# Mutating a minibinder against a DUF4325 protein

The target is a DUF4325 domain-containing protein from Vibrionaceae.

Target sequence: MKMYNIGKQFDDEPASRYYTDTQNRSAEVFRERVLKPLLIDQYVEPIVFILDDDVEGYGSSFLTESFAGLVKYGYIQAHELQSRFKLAFKNPMFRFYADRIRDFINESIYQYEEYNTSPKSSPEQVRECILPPNVLQLSPFNKQEFVIV

Starting binder: MALDGIYHFQARVRRDDGRPHDDDVNLVIRGNRVKVFVDRDDIPRTIVFSFPLSPEDVRRRISVERIEERVYEALRRSPGDLRRIVRELQ

The two are predicted to dock like this:
Amino acid sequence: MKMYNIGKQFDDEPASRYYTDTQNRSAEVFRERVLKPLLIDQYVEPIVFILDDDVEGYGSSFLTESFAGLVKYGYIQAHELQSRFKLAFKNPMFRFYADRIRDFINESIYQYEEYNTSPKSSPEQVRECILPPNVLQLSPFNKQEFVIV
Amino acid sequence: MALDGIYHFQARVRRDDGRPHDDDVNLVIRGNRVKVFVDRDDIPRTIVFSFPLSPEDVRRRISVERIEERVYEALRRSPGDLRRIVRELQ
Repeated sequence: MKMYNIGKQFDDEPASRYYTDTQNRSAEVFRERVLKPLLIDQYVEPIVFILDDDVEGYGSSFLTESFAGLVKYGYIQAHELQSRFKLAFKNPMFRFYADRIRDFINESIYQYEEYNTSPKSSPEQVRECILPPNVLQLSPFNKQEFVIV
Repeated sequence: MALDGIYHFQARVRRDDGRPHDDDVNLVIRGNRVKVFVDRDDIPRTIVFSFPLSPEDVRRRISVERIEERVYEALRRSPGDLRRIVRELQ
């Protein structure tokens, strides 16, 4: 099973929705350039996301627009998305964020909007922005000391 | 340590439009620091700030409920004014 480290590979303070808010560190970028490739386009097996490495907390806006945005923009049904990833943390406080991610996905309305015509989104800029070369890198997961949900 | 945790409450805050708004507030307490995540219903980004617990608060063993009350009152008194909110909590 492979892992993705949100704090080390994407952002250590994930808190905003759209490219116009925090550009390369926004949920819109995380969704389109990390989650969609890994969980939709190139998906082969469940991926473990590490929640608490260098991250003290998550904005609800970030979690909603990234993970639940996959459902909102019609890339995948909620129940199918839930089976494609696991959430891992060493600090048991982060169960709170894991639960929020699962709940936001379940509350999302499938295909509520079309991404390419969404008025607050920046699809062209998101597609073209330059990200670190390791932004899609998956690593072997060592489950020692993690809570996995 | 005793207060370490993640706490959540809803804050009903009246803003400049005169209408009540329900803000989602998440407190992350680690040691003597409180990090606050506020998701307002009228803007698309989370407001993030932090403040230390005062030495007096620590000596008096302030409760999480009291911390929540202080954050709530700061948000109510200075809606949208982050610098004033942070100053008030210090």

Every structure and binding outcome here is a computed prediction, not a measurement.

## 1. G5L/D24Q/I29F/D39N

Q: Is G5L/D24Q/I29F/D39N going to bind worse than the starting design, our baseline?

A: Yes, far worse in the prediction, with no reliable bound arrangement. In the baseline, binder D24 hydrogen-bonds to target S60 and forms a salt bridge with R100, while binder D39 hydrogen-bonds to target S60 and S61. Neutralizing both is a plausible cause, though the added bulk at binder positions 5 and 29 could also matter.

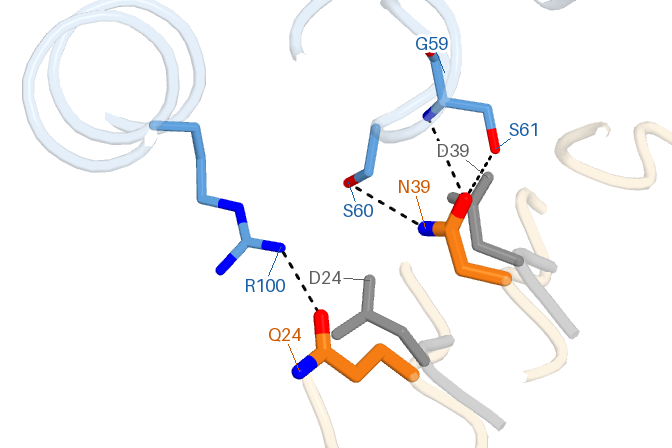
D39N and D24Q near target G59, S60, S61 and R100, with old side chains gray, new ones orange and target residues blue. These views use one predicted model apiece and draw its polar contacts as dashes; the text goes by what most predictions agree on, which may be fewer bonds.

## 2. F37H

Q: Does F37H bind more tightly or more loosely than the baseline?

A: Far more loosely, as modelled. Binder F37, on the third strand, lies against target G57 and Y58, whereas the mutant cannot be placed with confidence. Histidine's smaller, more polar ring probably covers this patch poorly.

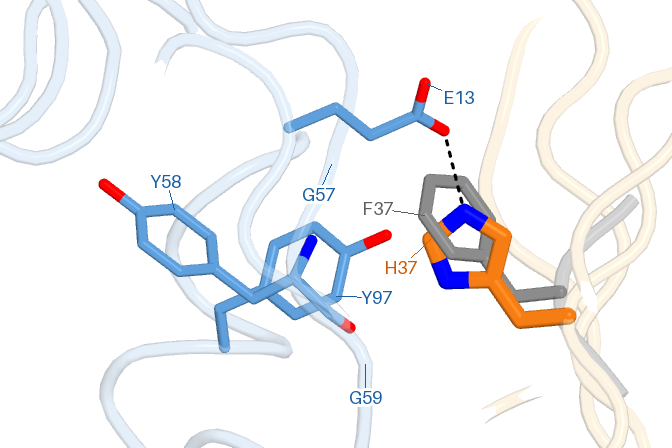
F37H with target E13, G57, Y58, G59 and Y97.

## 3. N26I

Q: Would N26I strengthen the binder's grip?

A: No, predicted binding stays roughly where it was, and the baseline stands. On the second strand, isoleucine keeps asparagine's contact with target F96 but cannot hydrogen-bond to Y97, suggesting that this bond is dispensable here.

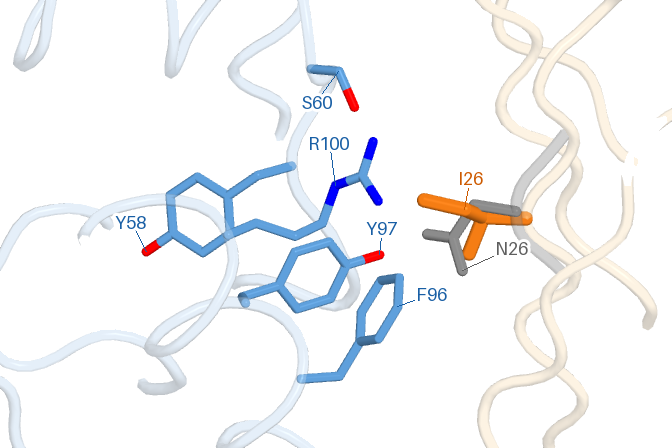
N26I beside target Y58, F96 and Y97.

## 4. D24E/R30G/F37M/R45Y

Q: Will D24E/R30G/F37M/R45Y bind the target worse?

A: Yes, it is predicted to bind far worse, and no dependable complex emerges. It lengthens the acid paired with target R100, removes the ring on G57 and Y58, and replaces arginines that graze target N91 and rest on S16. These effects cannot be separated.

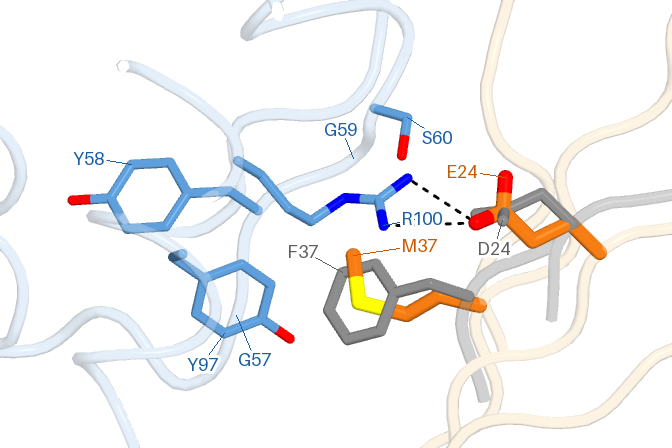
F37M and D24E near target G57, Y58, S60 and R100.

## 5. L3E

Q: Can you tell me whether L3E binds more tightly or more loosely?

A: Far more tightly by prediction, so it becomes the baseline. Neither residue at this loop position holds a steady target contact. Elsewhere, binder D39 settles against target G59 and S61, and binder P44 against target D21, while some hydrogen bonds disappear. Glutamate may suit a solvent-facing loop better than leucine, but the contacts do not clearly explain so large a gain.

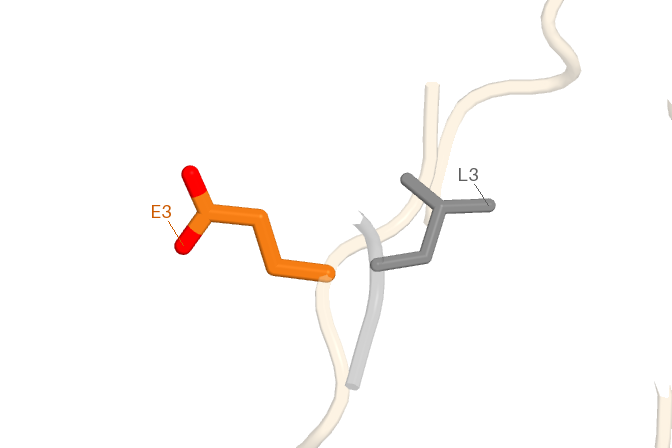
L3E, with no target residue close enough to draw.

## 6. F37W

Q: Would F37W tighten the hold on the target?

A: No, it greatly weakens the modelled hold. Tryptophan keeps the contacts with target G57 and Y58 and adds E13 and G59, but binder D39 no longer nestles against target G59 and S61. The bigger ring may crowd its strand neighbor, so touching more of the target need not help.

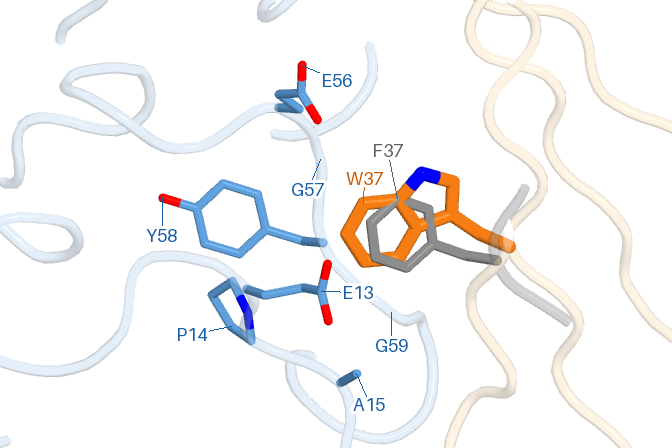
F37W with target E13, G57, Y58 and G59.

## 7. P44E

Q: Is P44E going to bind worse?

A: Yes, the prediction is worse. The binder's loop proline rests on target R17, Y18 and D21. Glutamate keeps only Y18 of these and forms a salt bridge with target K120. Surface salt bridges compete with water, and this one apparently fails to repay the changes around the loop.

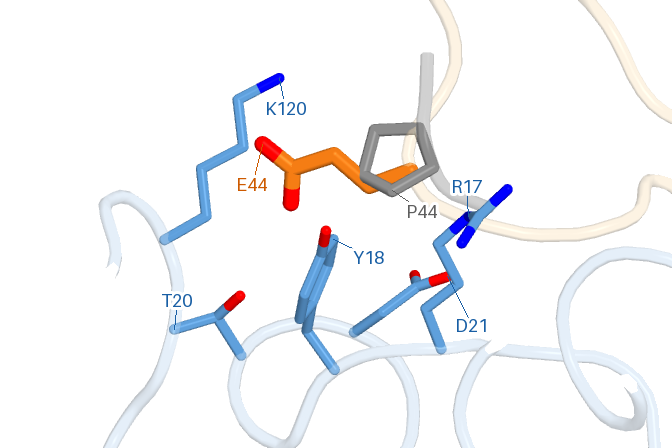
P44E among target R17, Y18, D21 and K120.

## 8. D39N

Q: Does D39N alone make binding tighter or looser?

A: Far looser, as computed, with no convincing placement on the target. Binder D39, on the third strand, hydrogen-bonds to the backbone of target S60 and S61, where a helix begins. Exposed backbone NH groups at a helix start favor a negative charge, which probably explains why similarly sized but neutral asparagine cannot substitute.

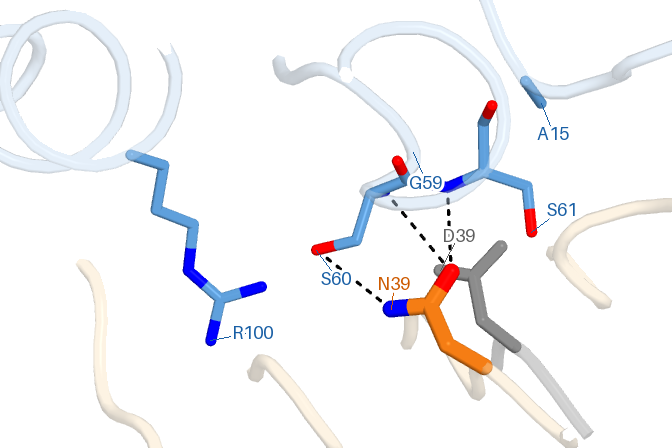
D39N beside target G59, S60 and S61.

## 9. D39E

Q: Would D39E strengthen the grip?

A: No, the predicted grip is much weaker. Glutamate keeps the charge and the bond to the backbone of target S60, but loses S61. Binder D24 also lets go of target S60 and R100. Side-chain length seems to matter here as well as charge.

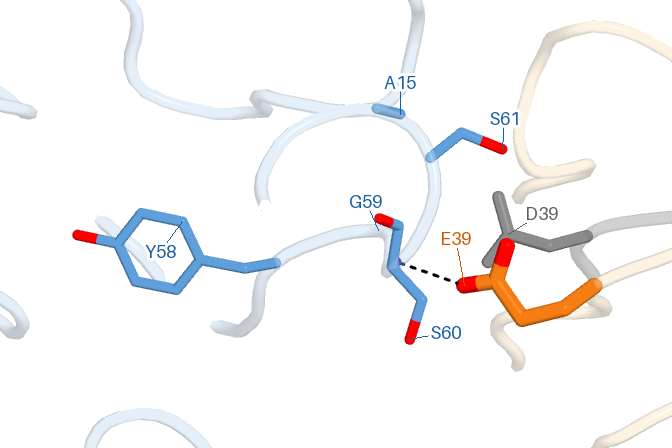
D39E beside target G59, S60 and S61.

## 10. I6T/K35R/R45N/T46L

Q: Should we expect I6T/K35R/R45N/T46L to bind worse?

A: Yes, far worse by prediction, and its position on the target is uncertain. Threonine brings polarity to where binder I6 meets hydrophobic target M93, F96 and Y97. Leucine lacks the hydroxyl that binder T46 offers the backbone of target A15. The partners of target E13, E56 and D21 change too, so no single mutation takes the blame.

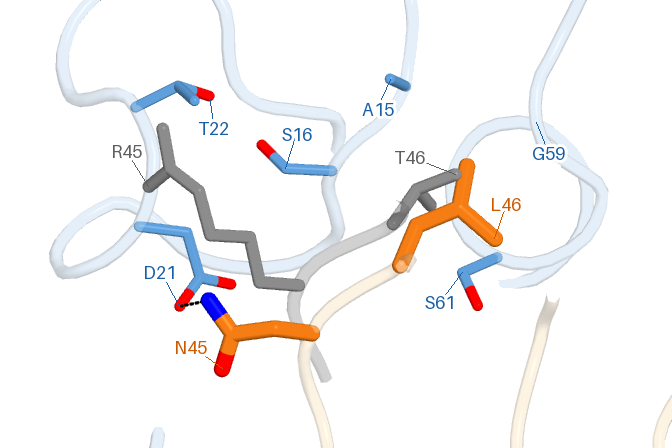
T46L and R45N near target A15, S16 and D21.

## 11. N26L/R30K/K35N/R45Q

Q: Which way does N26L/R30K/K35N/R45Q move binding, tighter or looser?

A: Much looser, computationally, without a trustworthy bound structure. Binder K35 forms salt bridges with target E13 and E56, which neutral asparagine cannot do. That may contribute, but the residues touching target F96, M93 and D21 change alongside it.

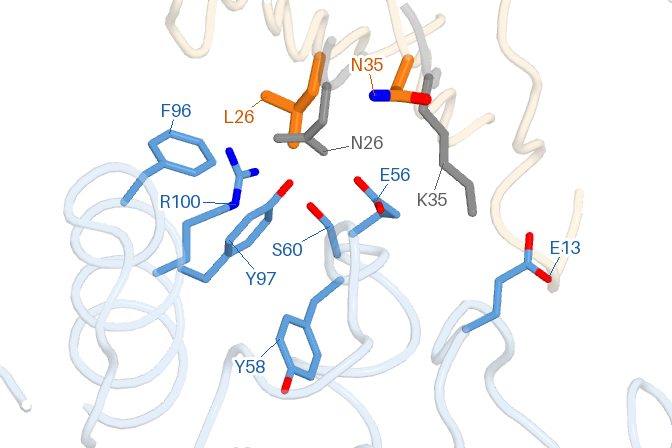
N26L and K35N with target E13, E56, F96 and Y97.

## 12. R45N

Q: Would R45N on its own improve the hold?

A: No, the modelled hold weakens sharply. Both residues touch and hydrogen-bond to target D21 from the binder's loop, and asparagine adds a bond to the backbone of target R17. Farther away, however, binder D24 loses its bond to target S60, and binder R30 leaves target M93. Those shifts, or the loss of positive charge near D21, may outweigh the new bonds.

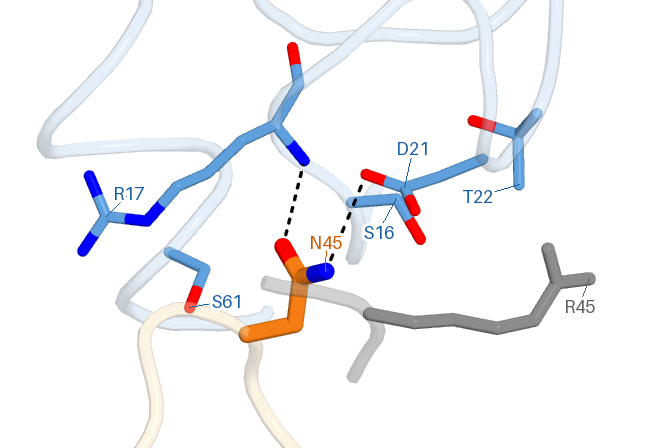
R45N among target S16, R17, D21 and T22.

## 13. I43D

Q: Is I43D going to bind the target worse?

A: No, it is predicted to bind better, and I43D joins L3E in the baseline. This loop position has no lasting target contact before or after, though binder F37 now also reaches target G59. Aspartate may favor a useful loop shape, but the contacts say little about why.

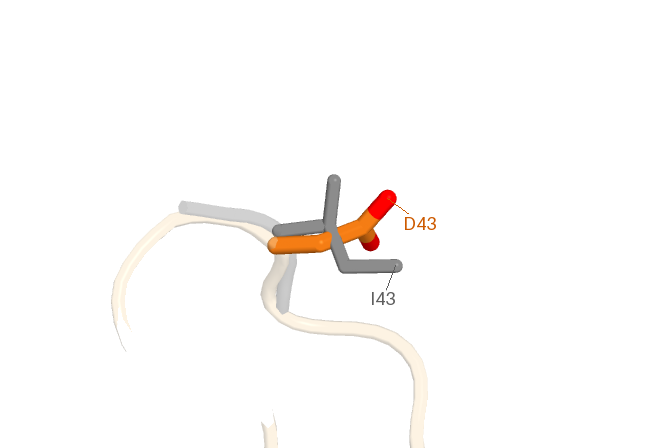
I43D, with no target residue near enough to show.

## 14. I6V/D24Q/P44E/R45N

Q: Does I6V/D24Q/P44E/R45N bind more tightly or more loosely than this baseline?

A: Far more loosely, as predicted. The shorter valine keeps target M93 but loses F96 and Y97, and glutamine turns the salt bridge with target R100 into a hydrogen bond. P44E and R45N each hurt the previous baseline alone, so several losses probably add up.

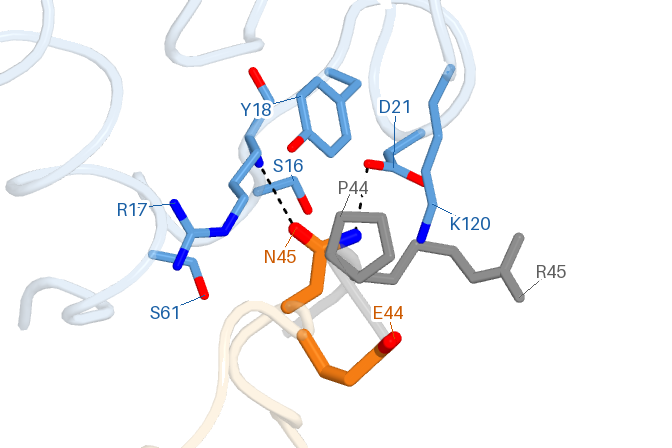
P44E and R45N near target S16, R17, D21 and S61.

## 15. D39E with I43D in place

Q: Would D39E strengthen binding in this background?

A: No, computed binding again weakens greatly. Glutamate manages a hydrogen bond to the side chain of target S61, but loses aspartate's bond to its backbone. Binder D24 once more releases target S60 and R100, supporting the idea that the longer acid disturbs a shared network.

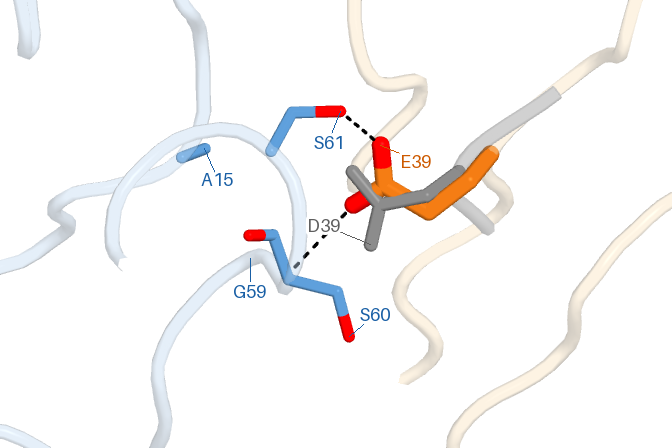
D39E with target A15, G59, S60 and S61.

## 16. D24E/R30K/D39Y/P44E

Q: Will D24E/R30K/D39Y/P44E bind worse?

A: Yes, far worse as modelled. Binder E24 preserves the salt bridge to target R100, but binder Y39 merely leans on target S60 and S61, without hydrogen bonds. The other mutations give up packing against target M93, R17, Y18 and D21. Losing D39 is a likely contributor, though this mutant does not isolate it.

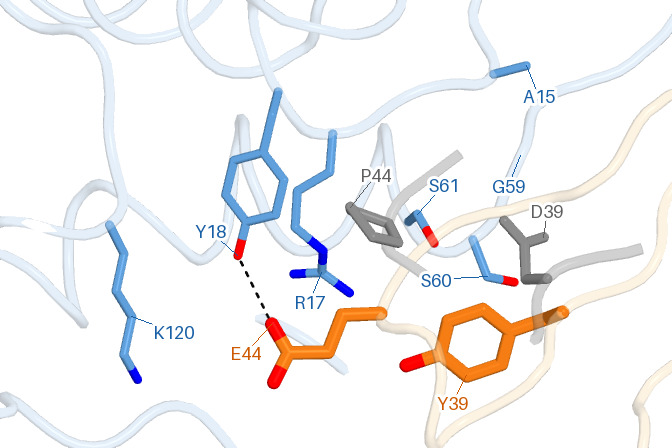
D39Y and P44E near target R17, Y18, S60 and S61.

## 17. Q10I/P44G/P79G/L82P

Q: Would you say Q10I/P44G/P79G/L82P binds more tightly or more loosely?

A: More tightly, by prediction, and all four mutations enter the baseline. Binder G44 keeps the backbone hydrogen bond with target R17 while shedding proline's packing, and the other three positions make no steady target contact. Binder D43 also ends up near the like-charged target D21. These contacts do not explain the gain, and no one mutation can claim it.

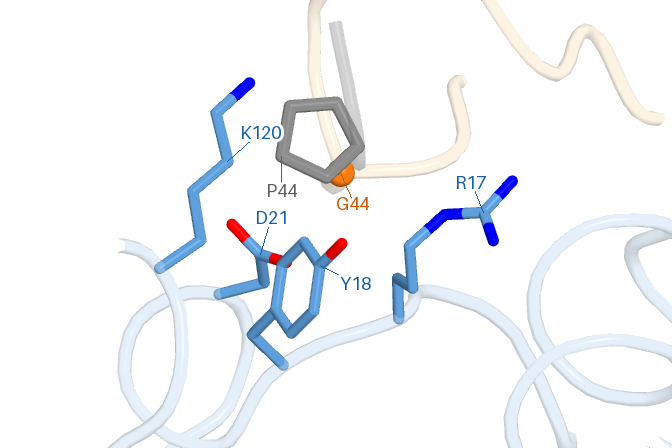
P44G among target R17, Y18, D21 and K120.

## 18. F37N

Q: Would F37N give a firmer grip?

A: No, the expected grip is far weaker, with no well-defined complex. Binder F37 spans target G57, Y58 and G59. Glycines leave the backbone open to a flat, nonpolar ring, which a small polar amide presumably cannot replace.

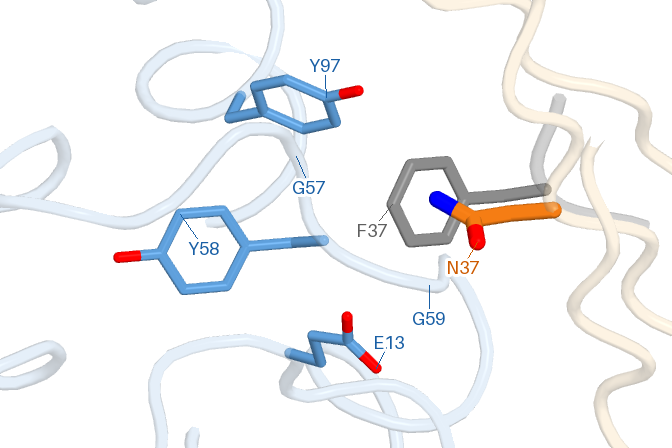
F37N with target G57, Y58, G59 and Y97.

## 19. N26I/R30Y/D39Y/R45K

Q: Is N26I/R30Y/D39Y/R45K going to bind worse?

A: Yes, far worse in the prediction, which finds no reliable placement. The mutant removes the side chains that hydrogen-bond to target Y58, Y97, S60 and S61, and alters those touching M93 and D21. Since N26I alone is about neutral in the starting design, D39Y is a stronger suspect, but an unproven one.

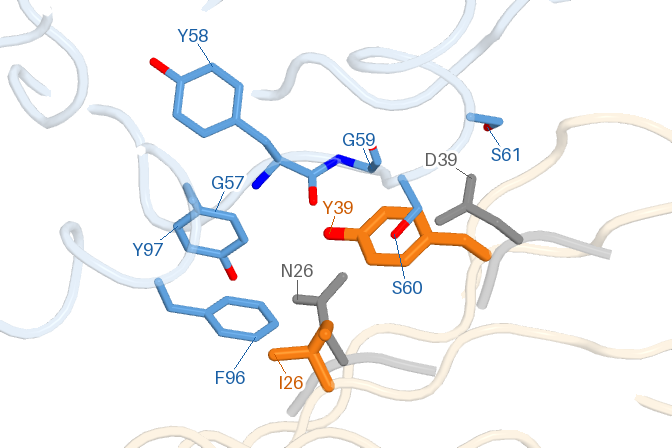
D39Y and N26I near target Y58, S60, S61, F96 and Y97.

## What this target wants from a binder

The best design carries L3E/Q10I/I43D/P44G/P79G/L82P. It is predicted to bind far better than the start, with a confidently modelled interface.

Final binder: MAEDGIYHFIARVRRDDGRPHDDDVNLVIRGNRVKVFVDRDDDGRTIVFSFPLSPEDVRRRISVERIEERVYEALRRSGGDPRRIVRELQ

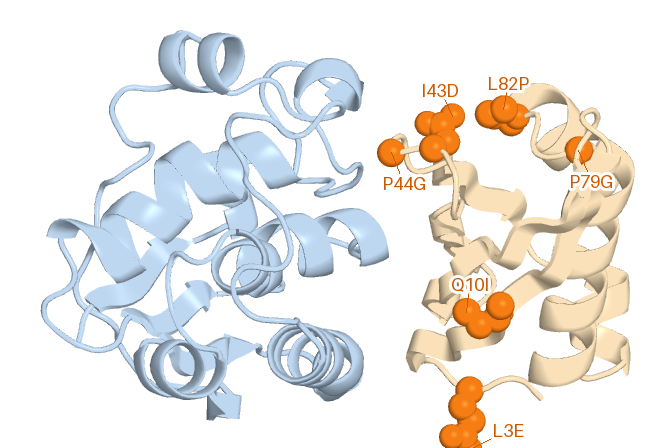
The whole final complex, with the target pale blue, the binder pale orange and side chains that differ from the start as orange spheres.

The predictions most clearly favor two residues on the binder's third strand: aspartate at 39, meeting the target helix that starts at S60 and S61, and phenylalanine at 37, covering target G57 to G59. In the following loop, they prefer arginine to asparagine at 45, beside target D21.

With less certainty, because these positions change only in combination, they favor hydrophobic isoleucine at 6 against target M93, F96 and Y97, aspartate at 24 for target S60 and R100, lysine at 35 for target E13 and E56, and threonine at 46 by target A15. Binder position 26 appears more forgiving.

The predicted gains leave all these residues intact. They come from acids replacing hydrophobic loop residues at 3 and 43, outside direct contact, and from a group of mutations that includes glycine at 44. The changes the predictions argue against are a neutral or longer side chain at 39, a polar or oversized one at 37, glutamate at 44 and asparagine at 45, even when the replacement makes new contacts.